# Mutating a minibinder against a DUF1795 protein

The target is a DUF1795 domain-containing protein from Mangrovibacter.

Target sequence: MKKSTRSEQATEAFTFSVSRSAASIDDKLHDVAASMIRELEESLADFRLNSFEIIDVDGLPAAELFYEFKSDNTPVHQKQTVLLLDDPVMGKKKVCYIGTCVGGYSESDIEQYRKMIRGIRFQHGK

Starting binder sequence: MDADELFRRVQNALQVILNQIAASGLFGMSLEAMNRRYLRSVREIARLVERRLRRGRRPGRSREYRAYLRALRRLIAFPADVEFYRIRR

A model of the two together, with the target as the first chain:
Amino acid sequence: MKKSTRSEQATEAFTFSVSRSAASIDDKLHDVAASMIRELEESLADFRLNSFEIIDVDGLPAAELFYEFKSDNTPVHQKQTVLLLDDPVMGKKKVCYIGTCVGGYSESDIEQYRKMIRGIRFQHGK
Amino acid sequence: MDADELFRRVQNALQVILNQIAASGLFGMSLEAMNRRYLRSVREIARLVERRLRRGRRPGRSREYRAYLRALRRLIAFPADVEFYRIRR
């Protein structure tokens, strides 16, 4: 076998991503999440929002987005967890965690993503 | 378009690009290549926004234009905190 297909390799992999960016002091979590959903819908092929809910991450509210889209005609599923962190020195920050897989999120994929999110710890009160 | 809306749109566009790059990682792109592609995209968007601001007003001298450039520089510095991980299912 000379070369793996994209489907075959994608089935074996789960990509976890973290991004941090500046946020405005006036940003509200639900507005940030809604704005993100609109941008995803406008930009991603065959975008479908499967669910949206507010969850708790280490005592902080977070928006969890679960959606799918097509990348080069291949279905891709993502969970994205958005938080806003208030830091008295650095100002307000937006943090996004993204778990990406092909062929849907199995129960073990959900558990793996949940373990990663549950393992997040912030420095409260600093 | 005001400065806060432009900043928000640029951040959202970069986030969508990040989400697409994460999908590309499922198809064999190395983690280092994913990071390089993201940083290139940040610089490209910054250049496009700068050109649009120049075309939409008198060249290069307004306080608003400089505020936008500071915001874009913050975005470039902050995306250095972008990380990708590949995990076996």
């Amino acid at each position: 076998m000379k070369k793996s297909t994209r489907s075959e390799q994608a089935t074996e992999a789960f990509t976890f991503s973290v991004s941090r960016s500046a946020a405005s002091i006036d940003d509200k979590l639900h507005d940030v999440a809604a704005s993100m959903i609109r941008e995803l819908e406008e930009s991603l092929a065959d975008f479908r929002l499967n669910s949206f809910e507010i969850i708790d991450v280490d005592g902080l509210p977070a928006a969890e987005l679960f959606y799918e889209f097509k990348s080069d005609n291949t279905p891709v599923h993502q969970k994205q967890t958005v938080l806003l962190l208030d830091d008295p020195v650095m100002g307000k920050k937006k943090v996004c965690y993204i778990g990406t897989c092909v062929g849907g999120y199995s129960e073990s994929d959900i558990e793996q993503y949940r373990k990663m999110i549950r393992g997040i710890r912030f420095q409260h009160g600093k | 378009m005001d400065a806060d809306e432009l900043f928000r749109r640029v951040q959202n566009a970069l986030q969508v690009i990040l989400n697409q790059i994460a999908a590309s990682g499922l198809f064999g792109m190395s983690l280092e290549a994913m990071n390089r592609r993201y940083l290139r995209s940040v610089r490209e968007i910054a250049r496009l926004v700068e050109r649009r601001l120049r075309r939409g007003r008198r060249p290069g001298r307004s306080r608003e234009y400089r505020a936008y450039l500071r915001a874009l520089r913050r975005l470039i510095a902050f995306p250095a905190d972008v990380e990708f991980y590949r995990i076996r299912r």

All structures here are computed, and the effects on binding are predictions that no experiment has tested.

## 1. D4Q, N19V and F27M

In the binder's first helix, Asp4 has no steady contact, Asn19 hydrogen-bonds to target Tyr67 and Gln80, and Phe27 touches target Arg6, Ala10, Thr74 and Val102. Is this design predicted to bind better, worse or the same as the start?

Result: Better, and it becomes the current lead. Val19 trades those hydrogen bonds for packing against target Leu40, Phe69 and Gln78. Gln4 reaches target Ser24, and Met27 keeps only target Thr74. Valine plausibly suits its largely hydrophobic surroundings, though no mutation can be credited alone.

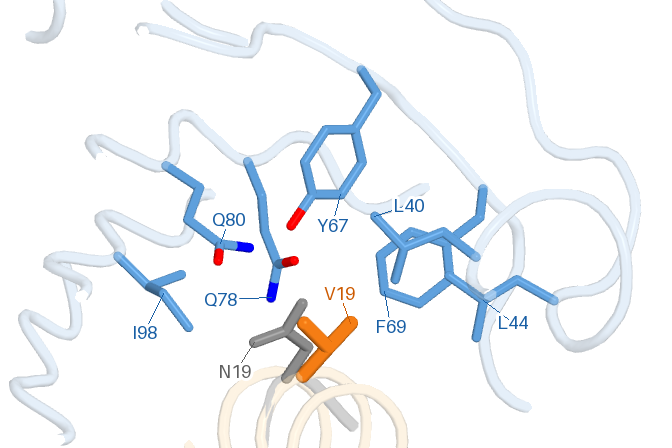
N19V, with the old side chain gray, the new one orange, and target residues including Leu40, Phe69 and Gln78 blue. Throughout, dashed lines are the polar contacts of just the one model drawn; some don't hold up in repeat predictions, and the text doesn't count them.

## 2. F78H

In the current lead, loop residue Phe78 has no steady target contact. Does F78H leave predicted binding intact?

Result: Yes, essentially untouched, and the current lead stays. His78 finds no lasting partner either, which may explain the tolerance.

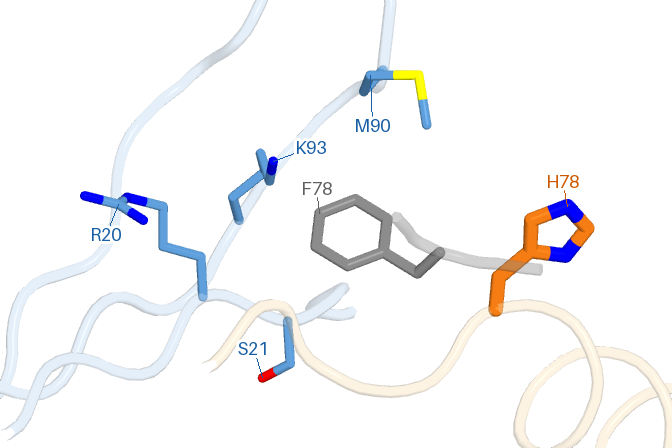
F78H near target Arg20, Ser21, Met90 and Lys93.

## 3. Q4G, V16H and A23D

Along the binder's first helix, Gln4 touches target Ser24, Val16 meets target Glu39, Leu40 and Ser43, and Ala23 faces target Phe69 and Val76. Should this design be prioritized?

Result: No, predicted binding falls sharply. The binder cannot be placed reliably, so its new contacts are unknown. A charge against hydrophobic residues, a bulky histidine and a helix-loosening glycine are all possible causes.

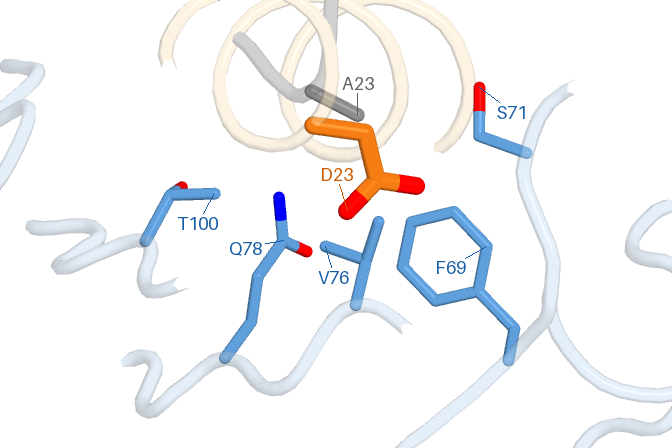
A23D laid onto the earlier design's pose, near target Phe69 and Val76.

## 4. V19Q and L26K

On the same helix, Val19 contacts target Leu40, Phe69 and Gln78, while Leu26 covers target Ala13, Thr100, Cys101 and Val102. Would this design bind better or worse than the current lead?

Result: Far worse, by prediction. Gln19 retains only target Gln78. Lys26 hydrogen-bonds to the target's Ala13 backbone but packs only against Val102. Both polar replacements probably sacrifice useful hydrophobic contact.

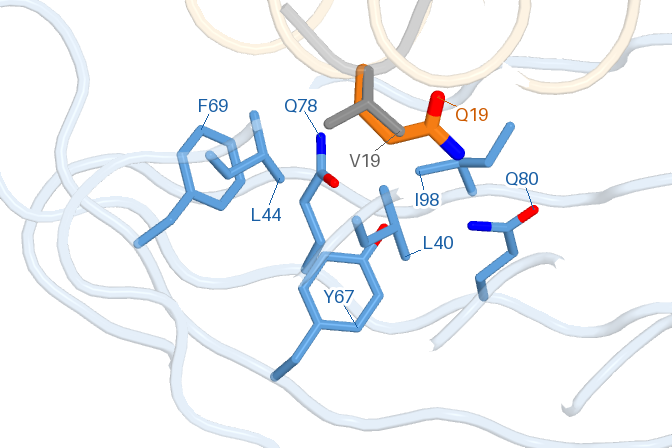
V19Q among target Leu40, Phe69 and Gln78.

## 5. Q15N

Binder Gln15, in the first helix, hydrogen-bonds to target Ser19 and Gln80 and touches target Met36 and Cys96. Is Q15N better, worse or the same for binding?

Result: Predicted to be better, so it is carried forward. Asn15 keeps just the bond to target Gln80. A shorter amide may fit more comfortably, but the contacts do not explain the gain.

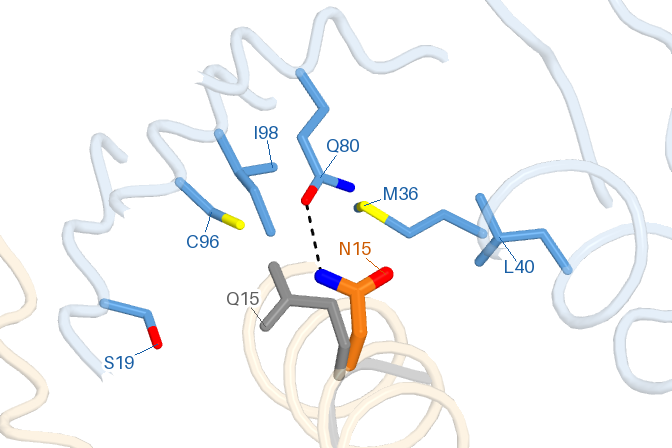
Q15N near target Ser19, Met36, Gln80 and Cys96.

## 6. Q20R and L26A

Further along that helix, Gln20 rests on target Leu44, and Leu26 on target Thr100, Cys101 and Val102. Do these mutations leave binding intact?

Result: Yes, and predicted binding improves, so both are kept. Arg20 still touches target Leu44 and adds a hydrogen bond to the target's Ser43 backbone. Ala26 keeps target Thr100, and its backbone bonds to target Thr15. Arginine's reach, alanine's compactness or both may help.

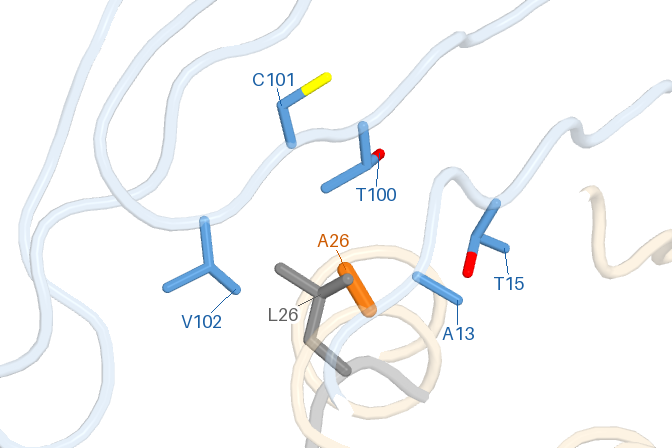
L26A beside target Thr15, Thr100 and Val102.

## 7. N35M and E83D

Asn35, in the binder's second helix, has no steady contact, while Glu83 in its strand pairs with the backbone of target Val18. Does this design deserve priority?

Result: Not particularly; predicted binding is about the same, and the current lead stays. Met35 engages nothing steadily, and Asp83 preserves the pairing, presumably because that bond uses only backbone atoms.

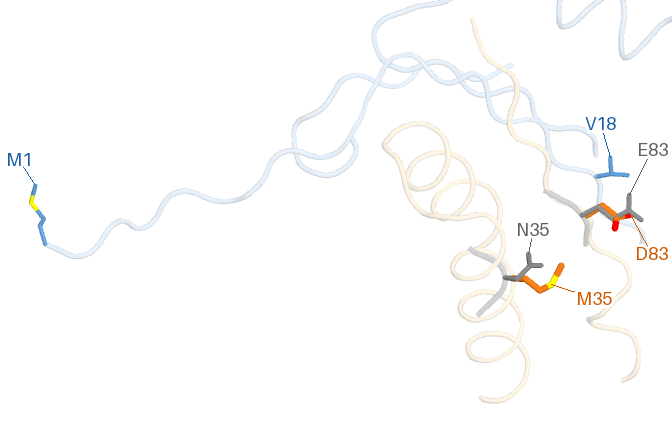
E83D and N35M, with target Met1 and Val18.

## 8. N15Y, R74F and R86G

Binder Asn15 contacts target Met36 and Gln80. Arg74, in the third helix, lies near the like-charged target Lys93, and strand residue Arg86 touches target Ala13. Would this design bind better or worse?

Result: Worse than the current lead, as modeled. Tyr15 keeps its partners and adds target Leu40, Phe74 has no steady contact, and Gly86 only grazes target Phe14. Crowding by tyrosine or a floppier strand could be responsible.

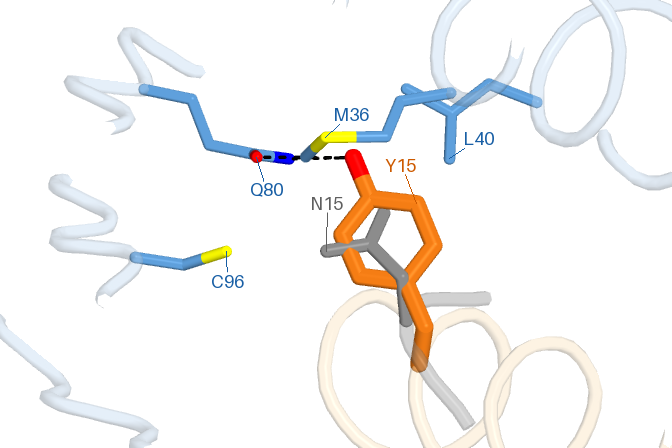
N15Y among target Met36, Leu40 and Gln80.

## 9. L31I, L75Y and F84V

Binder Leu31, in the second helix, has no steady contact. Leu75 in the third touches target Ser21, and Phe84 in the strand lies on target Ser17. Is this design better, worse or the same?

Result: Predicted binding is worse. Ile31 stays unengaged, Tyr75 hydrogen-bonds to target Lys93, and Val84 merely brushes the target strand. Binder Asp81 also loses its backbone bond to target Arg20, suggesting poorer strand pairing.

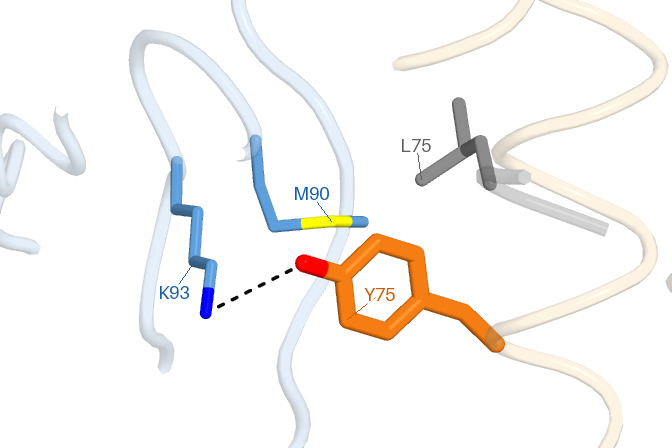
L75Y near target Met90 and Lys93, with the old binder laid onto the new pose.

## 10. R74K and A80P

Binder Arg74 sits near target Lys93, and loop residue Ala80 has no steady contact. Does binding survive these mutations?

Result: Yes, and it is predicted to improve, making this the current lead. Lys74 touches target Ala22, and Pro80 meets target Ser21. Reduced charge repulsion or a stiffer loop leading into the strand may contribute.

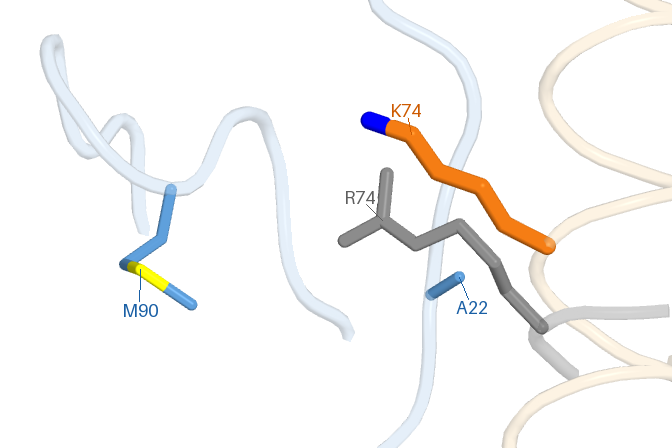
R74K with target Ala22 and Met90.

## 11. Q11M, E64T and R88P

Gln11, in the binder's first helix, hydrogen-bonds to target Asp27 and touches target Lys94. Glu64 in the third helix lies near target Asp26, and strand residue Arg88 has no steady contact. Should this design be prioritized?

Result: Yes, predicted binding rises, and all three are kept. Met11 and Thr64 only skim the target, and Pro88 has no steady partner. Elsewhere, binder Tyr68 gains packing with target Asp27, and binder Phe78 with target Met90. Removing a negative charge beside an acidic loop is one plausible benefit.

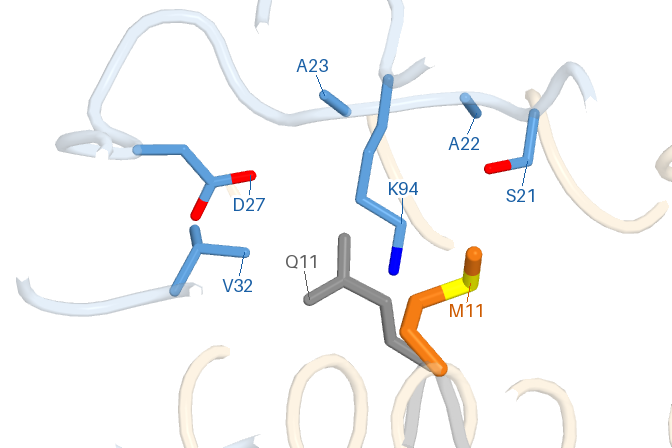
Q11M near target Ser21, Ala22, Asp27 and Lys94.

## 12. L18E and Y68F

Leu18, in the binder's first helix, rests on target Ile98. Tyr68, in the third, lies against target Ser24, Asp26 and Asp27, hydrogen-bonding to the last. Would this design bind better or worse than the current lead?

Result: Far worse, by prediction. Glu18 bonds to target Ser17 and Ser19 but puts a charge against hydrophobic target Ile98. Phe68, lacking the hydroxyl, loses steady contact. Either charge burial or release of the loop could be costly.

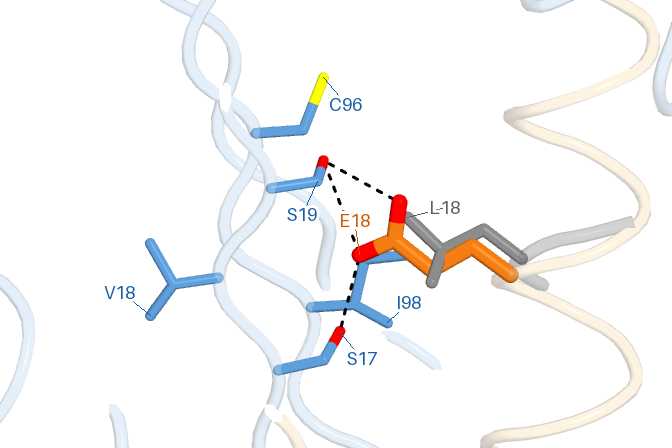
L18E beside target Ser17, Ser19 and Ile98.

## 13. F7L, N12D and S62E

In the binder's first helix, Phe7 touches target Ala23, while Asn12 hydrogen-bonds to the side chain and backbone of target Ser35 and contacts target Glu39. Binder loop residue Ser62 has no steady contact. Is this design better, worse or the same?

Result: It is expected to bind worse. Leu7 touches target Ala22 and Ala23, and Glu62 remains unengaged. Asp12 loses the backbone bond, probably because it lacks asparagine's hydrogen donor, and may repel target Glu39.

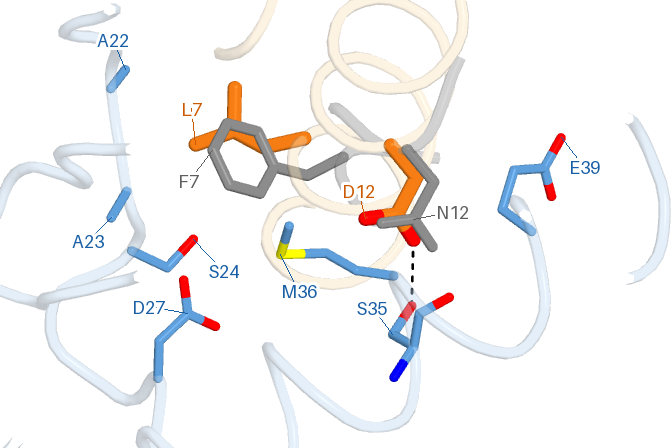
N12D and F7L with target Ala22, Ala23, Ser35 and Glu39.

## 14. F7L and V16A

Binder Phe7 contacts target Ala23, and binder Val16 sits against Glu39 and Ser43 on the target's helix. Do these mutations leave binding intact?

Result: No, they severely impair predicted binding. Both smaller side chains hardly reach the target, and binder Tyr68 loses much of its hold on the target loop. Lost packing is a likely cause, though neither mutation is tested alone.

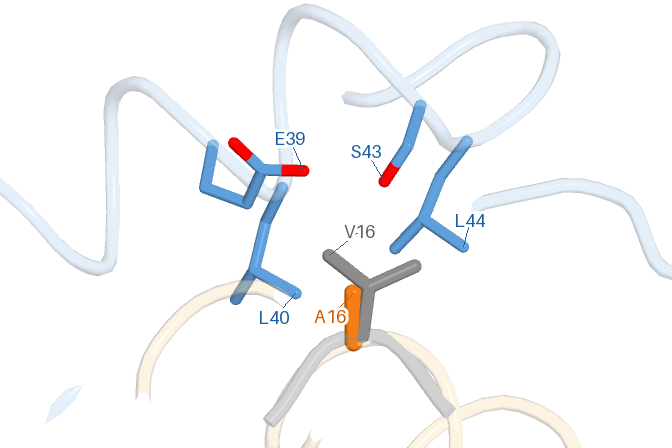
V16A facing target Glu39, Leu40 and Ser43.

## 15. R8M and N12D

Arg8 and Asn12, a turn apart in the binder's first helix, both contact target Ser35. Is this design one to prioritize?

Result: No, predicted binding falls. Met8 shifts to target Val32, and Asp12 again loses the bond to the target's Ser35 backbone. The repetition casts suspicion on N12D without isolating it.

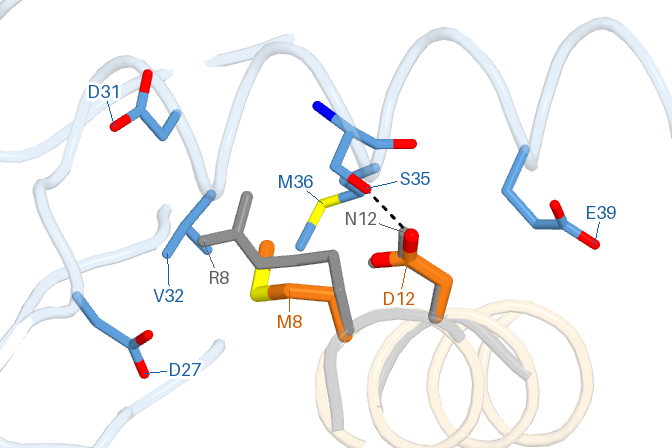
N12D and R8M near target Val32, Ser35 and Glu39.

## 16. Y68R, E83P and Y85I

Binder Tyr68 holds the target's acidic loop. In the binder's strand, Glu83 forms a salt bridge with target Arg20, and Tyr85 lies against target Phe16. Would this design bind better or worse?

Result: Far worse than the current lead, as computed. Arg68 trades tyrosine's contacts for a salt bridge to target Asp26. Pro83 and Ile85 keep backbone bonds but lose their side-chain contacts, suggesting that strand pairing alone is not enough.

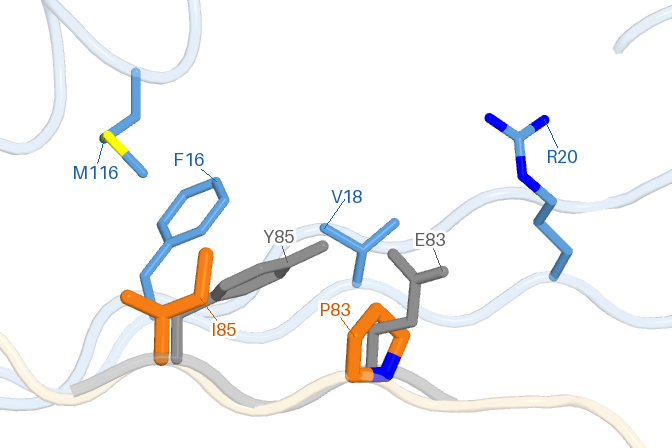
Y85I and E83P beside target Phe16, Val18 and Arg20.

## What does this target want from a binder?

Design 11 is the best overall and is predicted to bind far better than the start.

Final sequence: MDAQELFRRVMNALNVILVRIAASGAMGMSLEAMNRRYLRSVREIARLVERRLRRGRRPGRSRTYRAYLRALRKLIAFPPDVEFYRIPR

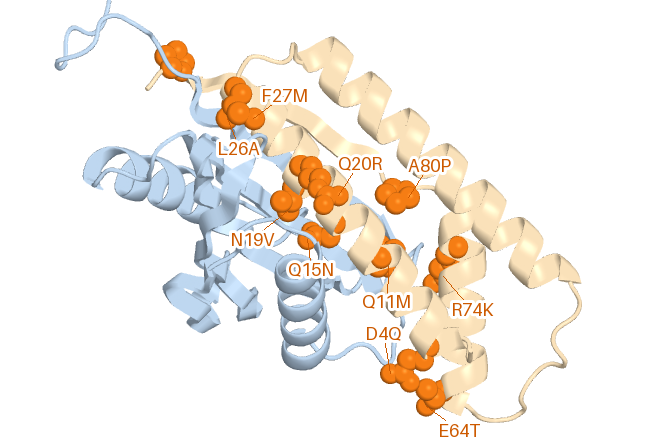
The final complex, with the target pale blue, the binder pale orange and side chains that differ from the start as orange spheres.

The predictions favor a first helix with hydrophobic Val16, Leu18 and Val19, small Ala23 and Ala26, and neutral amides at Asn12 and Asn15 to hydrogen-bond with target Ser35 and Gln80. They also favor binder Arg20 reaching the target's helix and binder Tyr68 against its acidic loop. The favored binder strand pairs along target Phe14 to Arg20, with an acid at binder position 83 and aromatics at 84 and 85.

Designs fare worse in the predictions when they put charges at binder positions 12, 18, 23 or 26, resize Val16, place a bulky ring at 15, or strip side-chain contacts from Tyr68 and the strand. Only Q15N shows a gain in isolation, so the other preferences are inferred from combined mutations.